The target is an SCP domain-containing protein from the rosids, and the sequence used here may be just one domain of it. Its binding site is a stretch of strand bordered by loops and helices.

Target sequence: MGAINKLLLGIFSIALILNTHASQARPNKEPHQDFIDEHNRARAEVGVGPIKWNDTVAAYAQKYADSKIETCEMVHSQGPYGENLAEGYGEMTGGQAVKFWVTEKPNYDYASNTCVGDVCGHYTQVVWRNSTHVGCARAMCKNGWMFVICSYYPPGNYIGERPY

Starting minibinder, 85 residues: MKLFLTDEEKQIIKEEWEELLAEDAEPYNGENTSVGVNIKQDDEGNVKAELFFYADGDEPDPEKVAEIVEETKEKLYEYLEELSQ

Predicted complex (target, then binder):
Amino acid sequence: MGAINKLLLGIFSIALILNTHASQARPNKEPHQDFIDEHNRARAEVGVGPIKWNDTVAAYAQKYADSKIETCEMVHSQGPYGENLAEGYGEMTGGQAVKFWVTEKPNYDYASNTCVGDVCGHYTQVVWRNSTHVGCARAMCKNGWMFVICSYYPPGNYIGERPY
Amino acid sequence: MKLFLTDEEKQIIKEEWEELLAEDAEPYNGENTSVGVNIKQDDEGNVKAELFFYADGDEPDPEKVAEIVEETKEKLYEYLEELSQ
């Protein structure tokens, strides 16, 4: 009755008809480009110009991520930048983290400029028009979880202002 | 194991196993969570399954979630091994 049993039965049926054939290993991307690409995919959807990587902002993010590897606690850095955090068990790529933040998009109601039903502040920071630069980092914590941070300059999410 | 999966076949497996993982983790997850499953394959047919659990708010039960992810990964490898035969 568990979900695993139902899925295995369904997958078993599908697998019996699936054929295998050669496929290429995926090429590696530069780590920060994955962050940038997914930010800019989301920004383009709402007509906001692309965000650019900034090494000074990224160095801040990396230093903070490294400081969290002992506890992996999801605590904001309280620094001078806007900030999105995420944690994941297993590998969490930069692109996966940004996609995860963007899943909040349906919660953002543009007409009222509010979050409806659930949080949306990670999404609004991703698409924040006036945040022109981003720097991100990932660090593997000792408990096996990945800590992910993006820092934004200028900061977004000012109360009463629209992201776009 | 040696498998040669198309991108479509990998996507089908990804979607089915993400549903399984999310359902099993539900009693232990916090809020604002998501799951991921990726099947990676090199040109020699070696397969690697990567399973993920993501959070950006209230923390899940990290030990229980990790156990569920590892258990699901083991079962996925058993399934892939069966496909390779």
């Amino acid at each position: 009755m568990g979900a695993i049993n139902k899925l295995l039965l369904g997958i078993f049926s599908i697998a019996l008809i699936l054929n295998t054939h050669a496929s290429q290993a995926r090429p590696n991307k530069e780590p920060h480009q994955d962050f940038i690409d997914e930010h800019n995919r989301a920004r383009a959807e709402v007509g906001v110009g692309p965000i650019k990587w900034n090494d000074t902002v990224a160095a801040y993010a990396q230093k903070y991520a490294d400081s969290k590897i002992e506890t992996c606690e999801m605590v904001h850095s309280q620094g001078p930048y806007g900030e999105n955090l995420a944690e994941g068990y297993g590998e969490m790529t930069g692109g996966q983290a940004v996609k995860f933040w963007v899943t909040e998009k349906p919660n953002y109601d543009y007409a009222s400029n509010t979050c409806v039903g659930d949080v949306c502040g990670h999404y609004t920071q991703v698409v924040w028009r006036n945040s022109t630069h981003v720097g991100c980092a990932r660090a593997m914590c000792k408990n096996g979880w990945m800590f992910v941070i993006c820092s934004y300059y200028p900061p977004g999410n000012y109360i009463g202002e629209r992201p776009y | 194991m040696k498998l040669f999966l198309t991108d479509e076949e990998k996507q089908i497996i990804k979607e089915e196993w993400e549903e399984l993982l999310a359902e099993d983790a539900e009693p232990y997850n916090g809020e604002n969570t998501s799951v991921g499953v990726n099947i990676k394959q090199d040109d020699e047919g070696n397969v690697k399954a990567e399973l993920f659990f993501y959070a950006d708010g209230d923390e899940p039960d990290p030990e229980k979630v990790a156990e569920i992810v590892e258990e699901t990964k083991e079962k996925l490898y058993e399934y892939l091994e069966e496909l390779s035969q």

The binder's second strand pairs with the backbone of target Glu87 and Tyr89, while its second helix lies against target Tyr89 and Trp145. Nothing here is measured in a lab: the structures are predicted, and each effect is judged by a model's score for the interface. Each design is made from, and compared with, the best so far, called the reference.

## D24W and K75M

Binder Asp24 and Lys75 sit in the first and second helices, without lasting target contacts. What happens when D24W and K75M make both hydrophobic?

The modelled interface deteriorates, and the binder can no longer be placed reliably. The original contacts do not explain why.

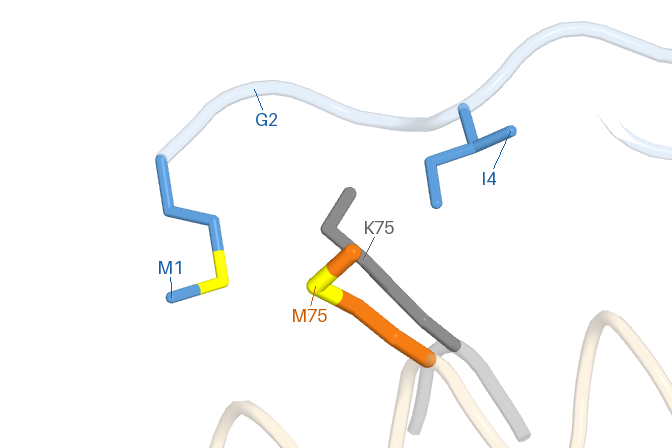
K75M is shown with target Met1, Gly2 and Ile4, with the old side chain gray, the new one orange and target residues blue. Here and below, any dashes link polar atoms that lie close in one sampled model; some don't hold up in repeat predictions, and the text doesn't count them.

## K10M and E50A

K10M changes a first-helix residue with no steady partner, while E50A removes a second-strand acid near target Glu91. Does it help to eliminate that meeting of like charges?

The predicted effect is negative, and the binding position becomes uncertain. Any relief of repulsion may be outweighed by alanine's weak preference for strands, though either substitution could be responsible.

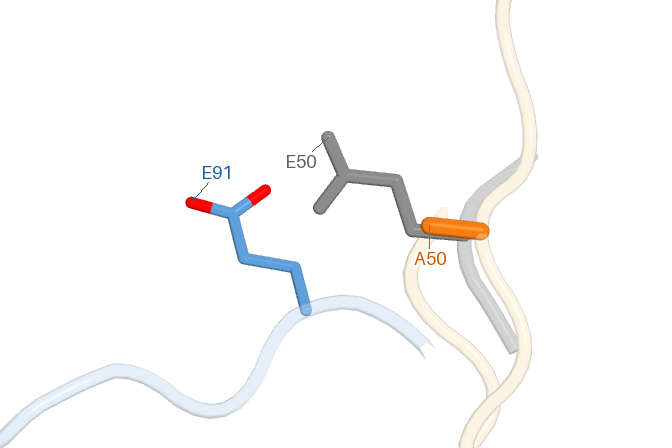
E50A is shown with target Glu91.

## G57S

Binder Gly57, in the loop after the second strand, only grazes target Met74. How does G57S fare?

This design is a poorer predicted binder, with no dependable placement. Glycine allows unusual backbone angles, which the loop may need in this particular setting.

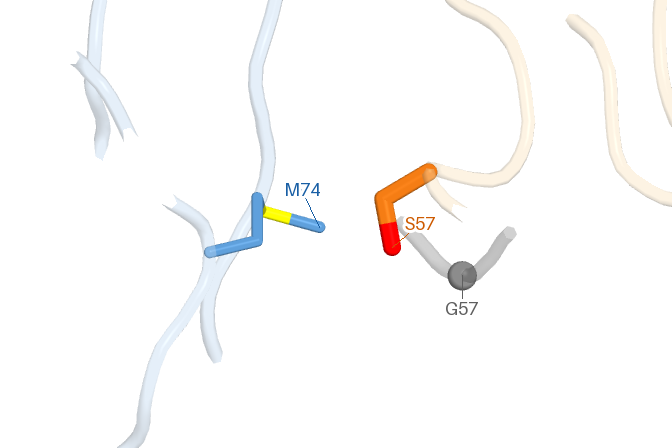
G57S is shown with target Met74.

## D56Q and Y79L

Binder loop residue Asp56 rests on target Ala86, Phe100 and His122, close to the like charge of Glu104. What if D56Q neutralizes it, while Y79L changes a second-helix residue with no regular target contact?

The pair is predicted to be damaging, so the starting design remains the reference. The resulting complex is too uncertain to reveal a cause.

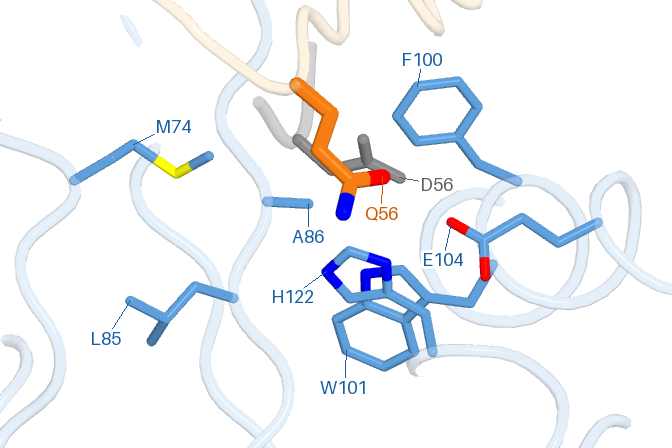
D56Q is shown with target residues including Ala86, Phe100, Glu104 and His122.

## P62K

Binder Pro62, early in the second helix, leans on target Trp145. What does P62K, which brings a long, positively charged side chain, do here?

The modelled interface improves greatly, and this design becomes the reference. In a shifted pose, Lys62 still packs against Trp145 and hydrogen-bonds to it through the binder backbone. It also forms a salt bridge with target Glu87 and a hydrogen bond to the backbone of target Cys72. Lysine probably suits this spot because its hydrocarbon stem can cover an aromatic ring while its charged tip reaches polar partners.

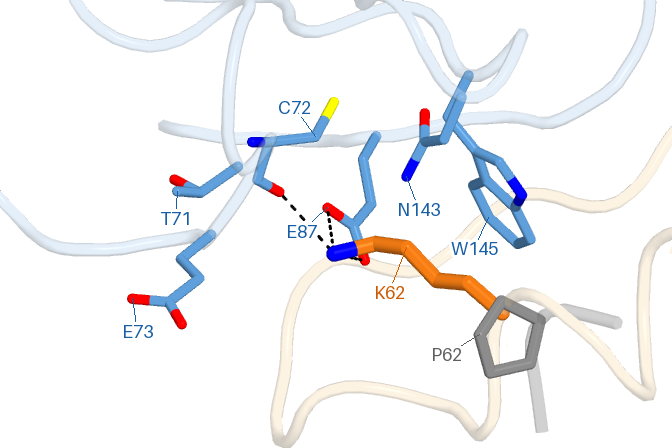
P62K is shown with target residues including Cys72, Glu87 and Trp145.

## D56W and E59Y

Binder Asp56 touches target Ala86, Phe100 and His122, while binder Glu59 hydrogen-bonds to the backbone of target Met74, near Glu87. What follows when D56W and E59Y turn both loop acids into aromatics?

They are predicted to be tolerated, and the reference stays. As the binder shifts, Trp56 keeps those neighbours, adds target Trp101 and makes a backbone hydrogen bond to His122. Tyr59 lies against target Met74 and Trp145 and hydrogen-bonds to Glu87. These gains may be offset by losing the bond to Met74 and another between binder Tyr54 and the backbone of target Glu91.

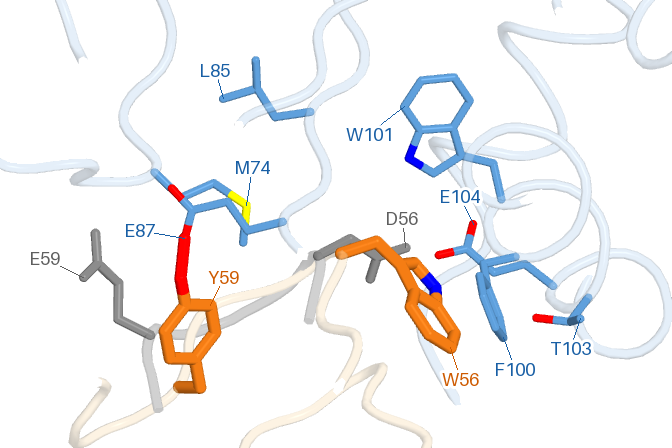
D56W and E59Y are shown with target residues including Met74, Glu87, Phe100 and Trp101.

## D56E and A66L

D56E lengthens the binder acid near target Phe100 and Glu104, and A66L enlarges a second-helix residue resting on target Tyr89. How does the interface respond to the extra bulk?

The design is far inferior by the score and has no trustworthy pose. Glutamate might increase repulsion, or leucine might crowd Tyr89, but their effects cannot be separated.

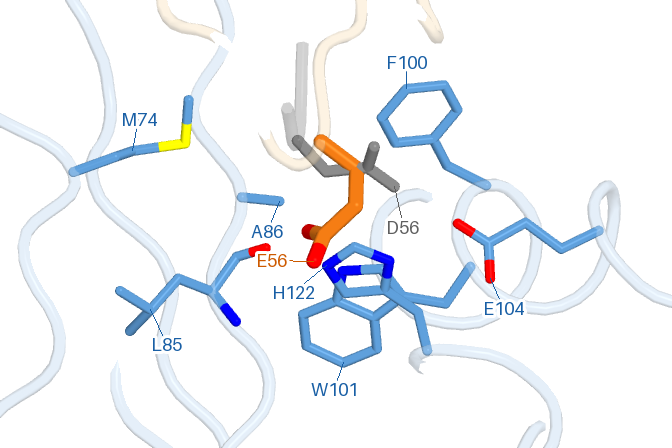
D56E is shown with target residues including Phe100, Glu104 and His122.

## S34G and Y54V

Binder Ser34, in the first strand, touches target Phe100. Binder Tyr54, in the second, contacts target Met92, Gln96 and Phe100, with hydrogen bonds to Gln96 and the Glu91 backbone. What comes of shrinking both with S34G and Y54V?

The result is a better predicted binder and the new reference. Val54 retains Met92 and Phe100, while Gly34 only brushes Phe100. The binder resettles so that its Leu51 pairs backbone to backbone with target Glu91 and its Phe52 reaches Met92. Smaller side chains may let the strands pair further along, although neither substitution can be credited alone.

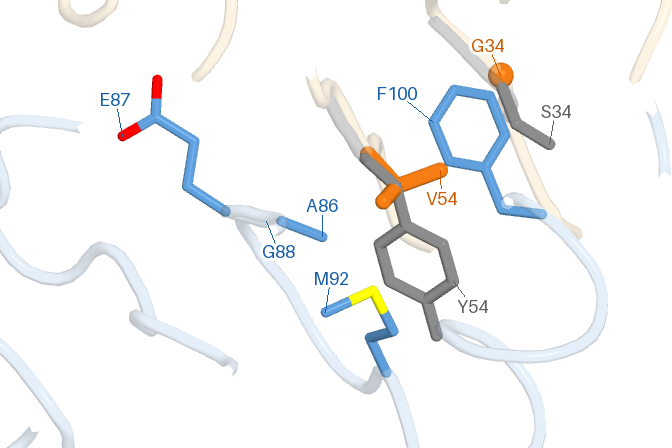
Y54V and S34G are shown with target residues including Met92 and Phe100.

## F52N and D56I

Binder Phe52, in the second strand, covers target Gly90, Glu91, Met92 and Gln96, and binder Asp56 now meets target Ala86, Phe100, Trp101 and His122. What if F52N makes the first polar and D56I makes the second hydrophobic?

The predicted effect is strongly negative. In the altered pose, Ile56 keeps its neighbours and adds a backbone hydrogen bond to His122. Asn52 bonds to the Glu91 backbone but loses Met92 and Gln96. That lost packing is a plausible cause, though D56I may contribute.

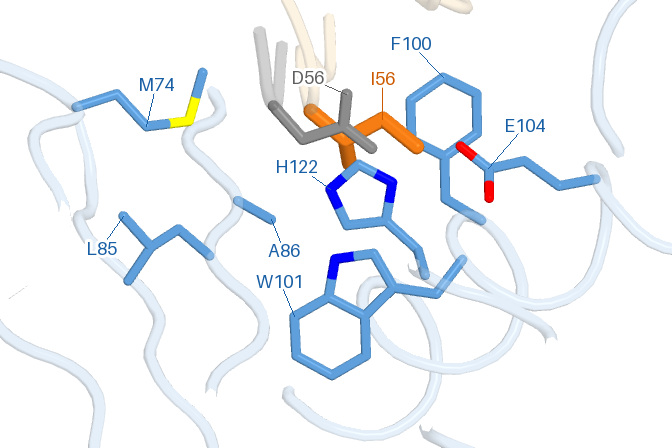
D56I is shown with target residues including Ala86, Phe100, Trp101 and His122.

## E9D and E70D

Binder Glu9, in the first helix, skims target Ser13, while Glu70, in the second, packs against and hydrogen-bonds to target Tyr89. Does shortening these acids with E9D and E70D matter?

The modelled interface is essentially as good as before, and the reference is kept. After a shift, Asp9 grazes target Ile4 and Asp70 preserves the interactions with Tyr89, suggesting that either acid can serve there.

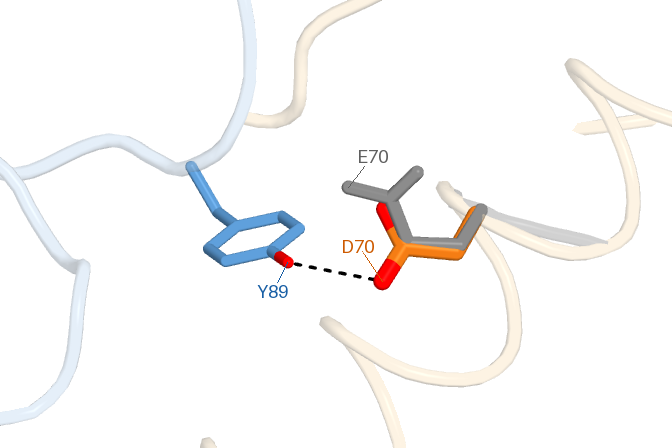
E70D is shown with target Tyr89.

## D42Y and F53N

Binder Asp42, in the first strand, has no consistent target partner. Binder Phe53, in the second, pairs with the backbone of target Tyr89 and rests on Trp145. What do D42Y and F53N do together?

They are predicted to be severely damaging, leaving no reliable arrangement of the chains. Asparagine probably supports both the strand and the packing on Trp145 less well, but an effect of D42Y cannot be excluded.

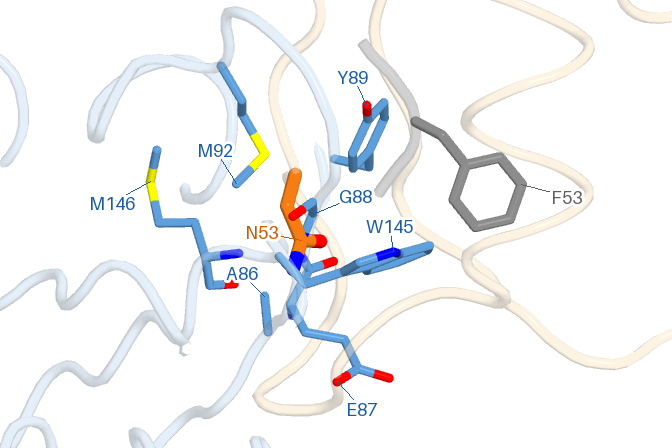
F53N is shown with target residues including Tyr89 and Trp145.

## N29A and G57S

In the current reference, binder loop residues Asn29 and Gly57 both lack steady target contacts. What is the effect of combining N29A with G57S?

This design is superior by the score and becomes the reference. Ala29 stays uninvolved, and Ser57 only brushes target Met74 and Glu87. The pose moves, however, bringing binder Asp58 against target Glu73 and Met74, with a hydrogen bond to the Met74 backbone. Binder Glu59 leaves the like charge of Glu87, while binder Asp56 gives up target Ala86 and Trp101.

The benefit seems to come from repositioning the loop. Since G57S alone is unfavorable in the starting design, the difference may lie in N29A or in the substitutions adopted since.

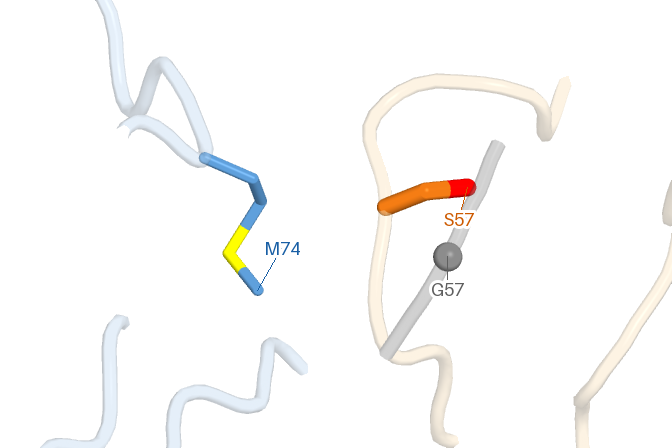
G57S is shown alongside target Met74.

## T33H and F52Y

Binder Thr33, in the first strand, lightly touches target Phe100, and binder Phe52 still covers target Gly90, Glu91, Met92 and Gln96. How do T33H and F52Y compare?

The predicted effect is about neutral, so neither is carried forward. Both new residues keep the same partners despite a shift in pose, consistent with the aromatic ring being what matters at position 52.

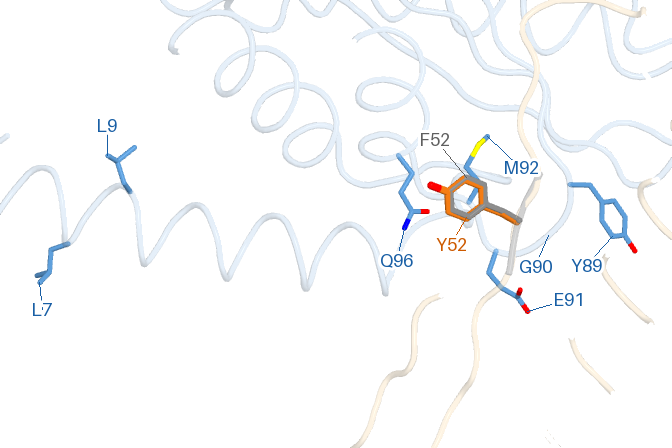
F52Y is shown with target residues including Gly90, Glu91, Met92 and Gln96.

## K62I and E70K

In the second helix, binder Lys62 engages target Cys72, Glu87 and Trp145, and binder Glu70 hydrogen-bonds to target Tyr89. What happens when K62I removes one charge and E70K reverses the other?

The modelled interface deteriorates sharply. In the shifted complex, Ile62 still touches Trp145 and Lys70 still touches Tyr89, but the salt bridge and hydrogen bonds at these positions disappear. Packing alone appears insufficient, though each substitution's share is unknown.

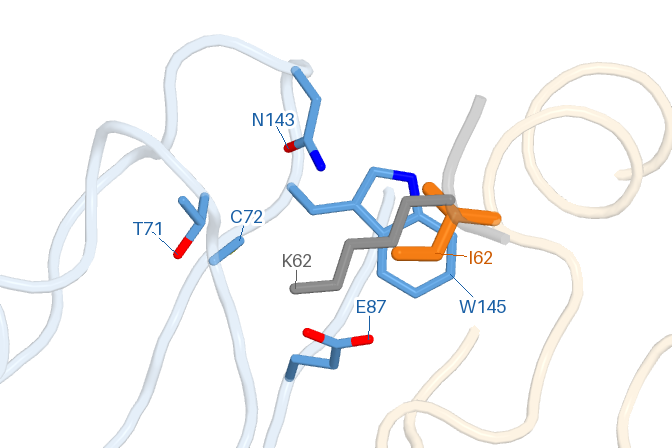
K62I is shown with target residues including Cys72, Glu87 and Trp145.

## D58E

Binder loop residue Asp58 lies on target Glu73 and Met74, bonding to the latter's backbone near the like charge of Glu87. Does the longer reach of D58E make a difference?

The design is about level by the score, and the reference stands. With the pose adjusted, Glu58 keeps the packing and hydrogen bond and escapes Glu87, which suggests that this repulsion costs little.

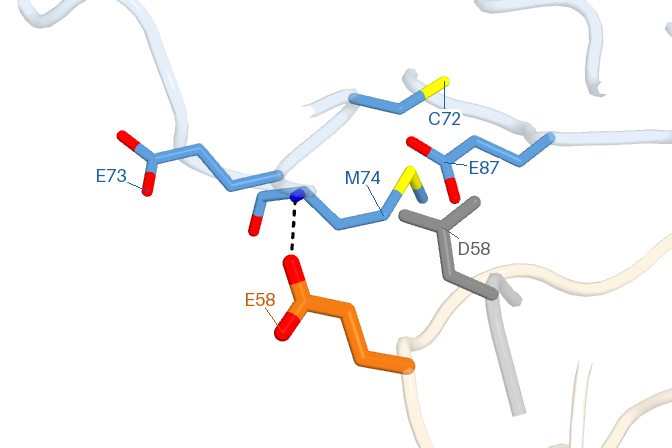
D58E is shown with target Cys72, Glu73, Met74 and Glu87.

## What the predictions favor

The best design carries N29A, S34G, Y54V, G57S and P62K. It is a far better predicted binder than the start, with a confidently modelled interface.

Its sequence: MKLFLTDEEKQIIKEEWEELLAEDAEPYAGENTGVGVNIKQDDEGNVKAELFFVADSDEPDKEKVAEIVEETKEKLYEYLEELSQ

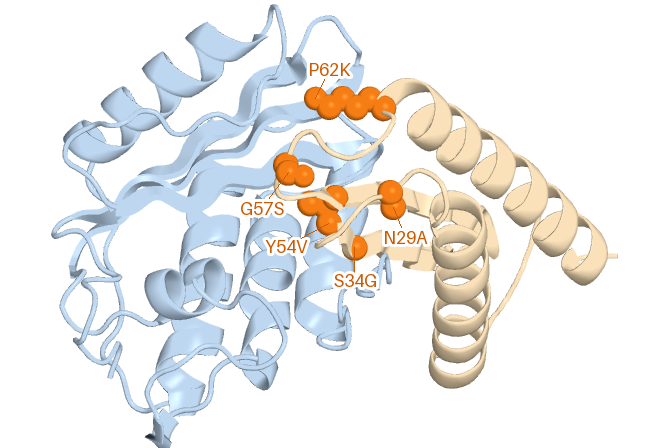
The whole final complex is shown with the target pale blue, the binder pale orange and side chains that differ from the start as orange spheres.

The predictions favor a binder strand whose residues 51, 53 and 55 pair with the backbone of target Glu91, Tyr89 and Glu87. Along it, they prefer phenylalanine or tyrosine at 52, phenylalanine at 53 against target Trp145, and a compact valine at 54 together with glycine at 34.

On the binder's second helix, the clearest preference is lysine at 62, which combines packing on target Trp145 with a salt bridge to Glu87. Small hydrophobic residues at binder positions 65, 66 and 69 cover target Trp145 and Tyr89, and either acid at 70 can hydrogen-bond to Tyr89. In the binder loop, either acid at 58 can reach the backbone of target Met74 when Ser57 and Ala29 are present.

The models argue against asparagine at binder positions 52 or 53, extra bulk at 66, and losing the polar contacts at 62 and 70, although each warning comes from paired substitutions. They also give no reason to remove an acid merely because it lies near another, since no design that replaces binder Glu50 or Asp56 comes out ahead.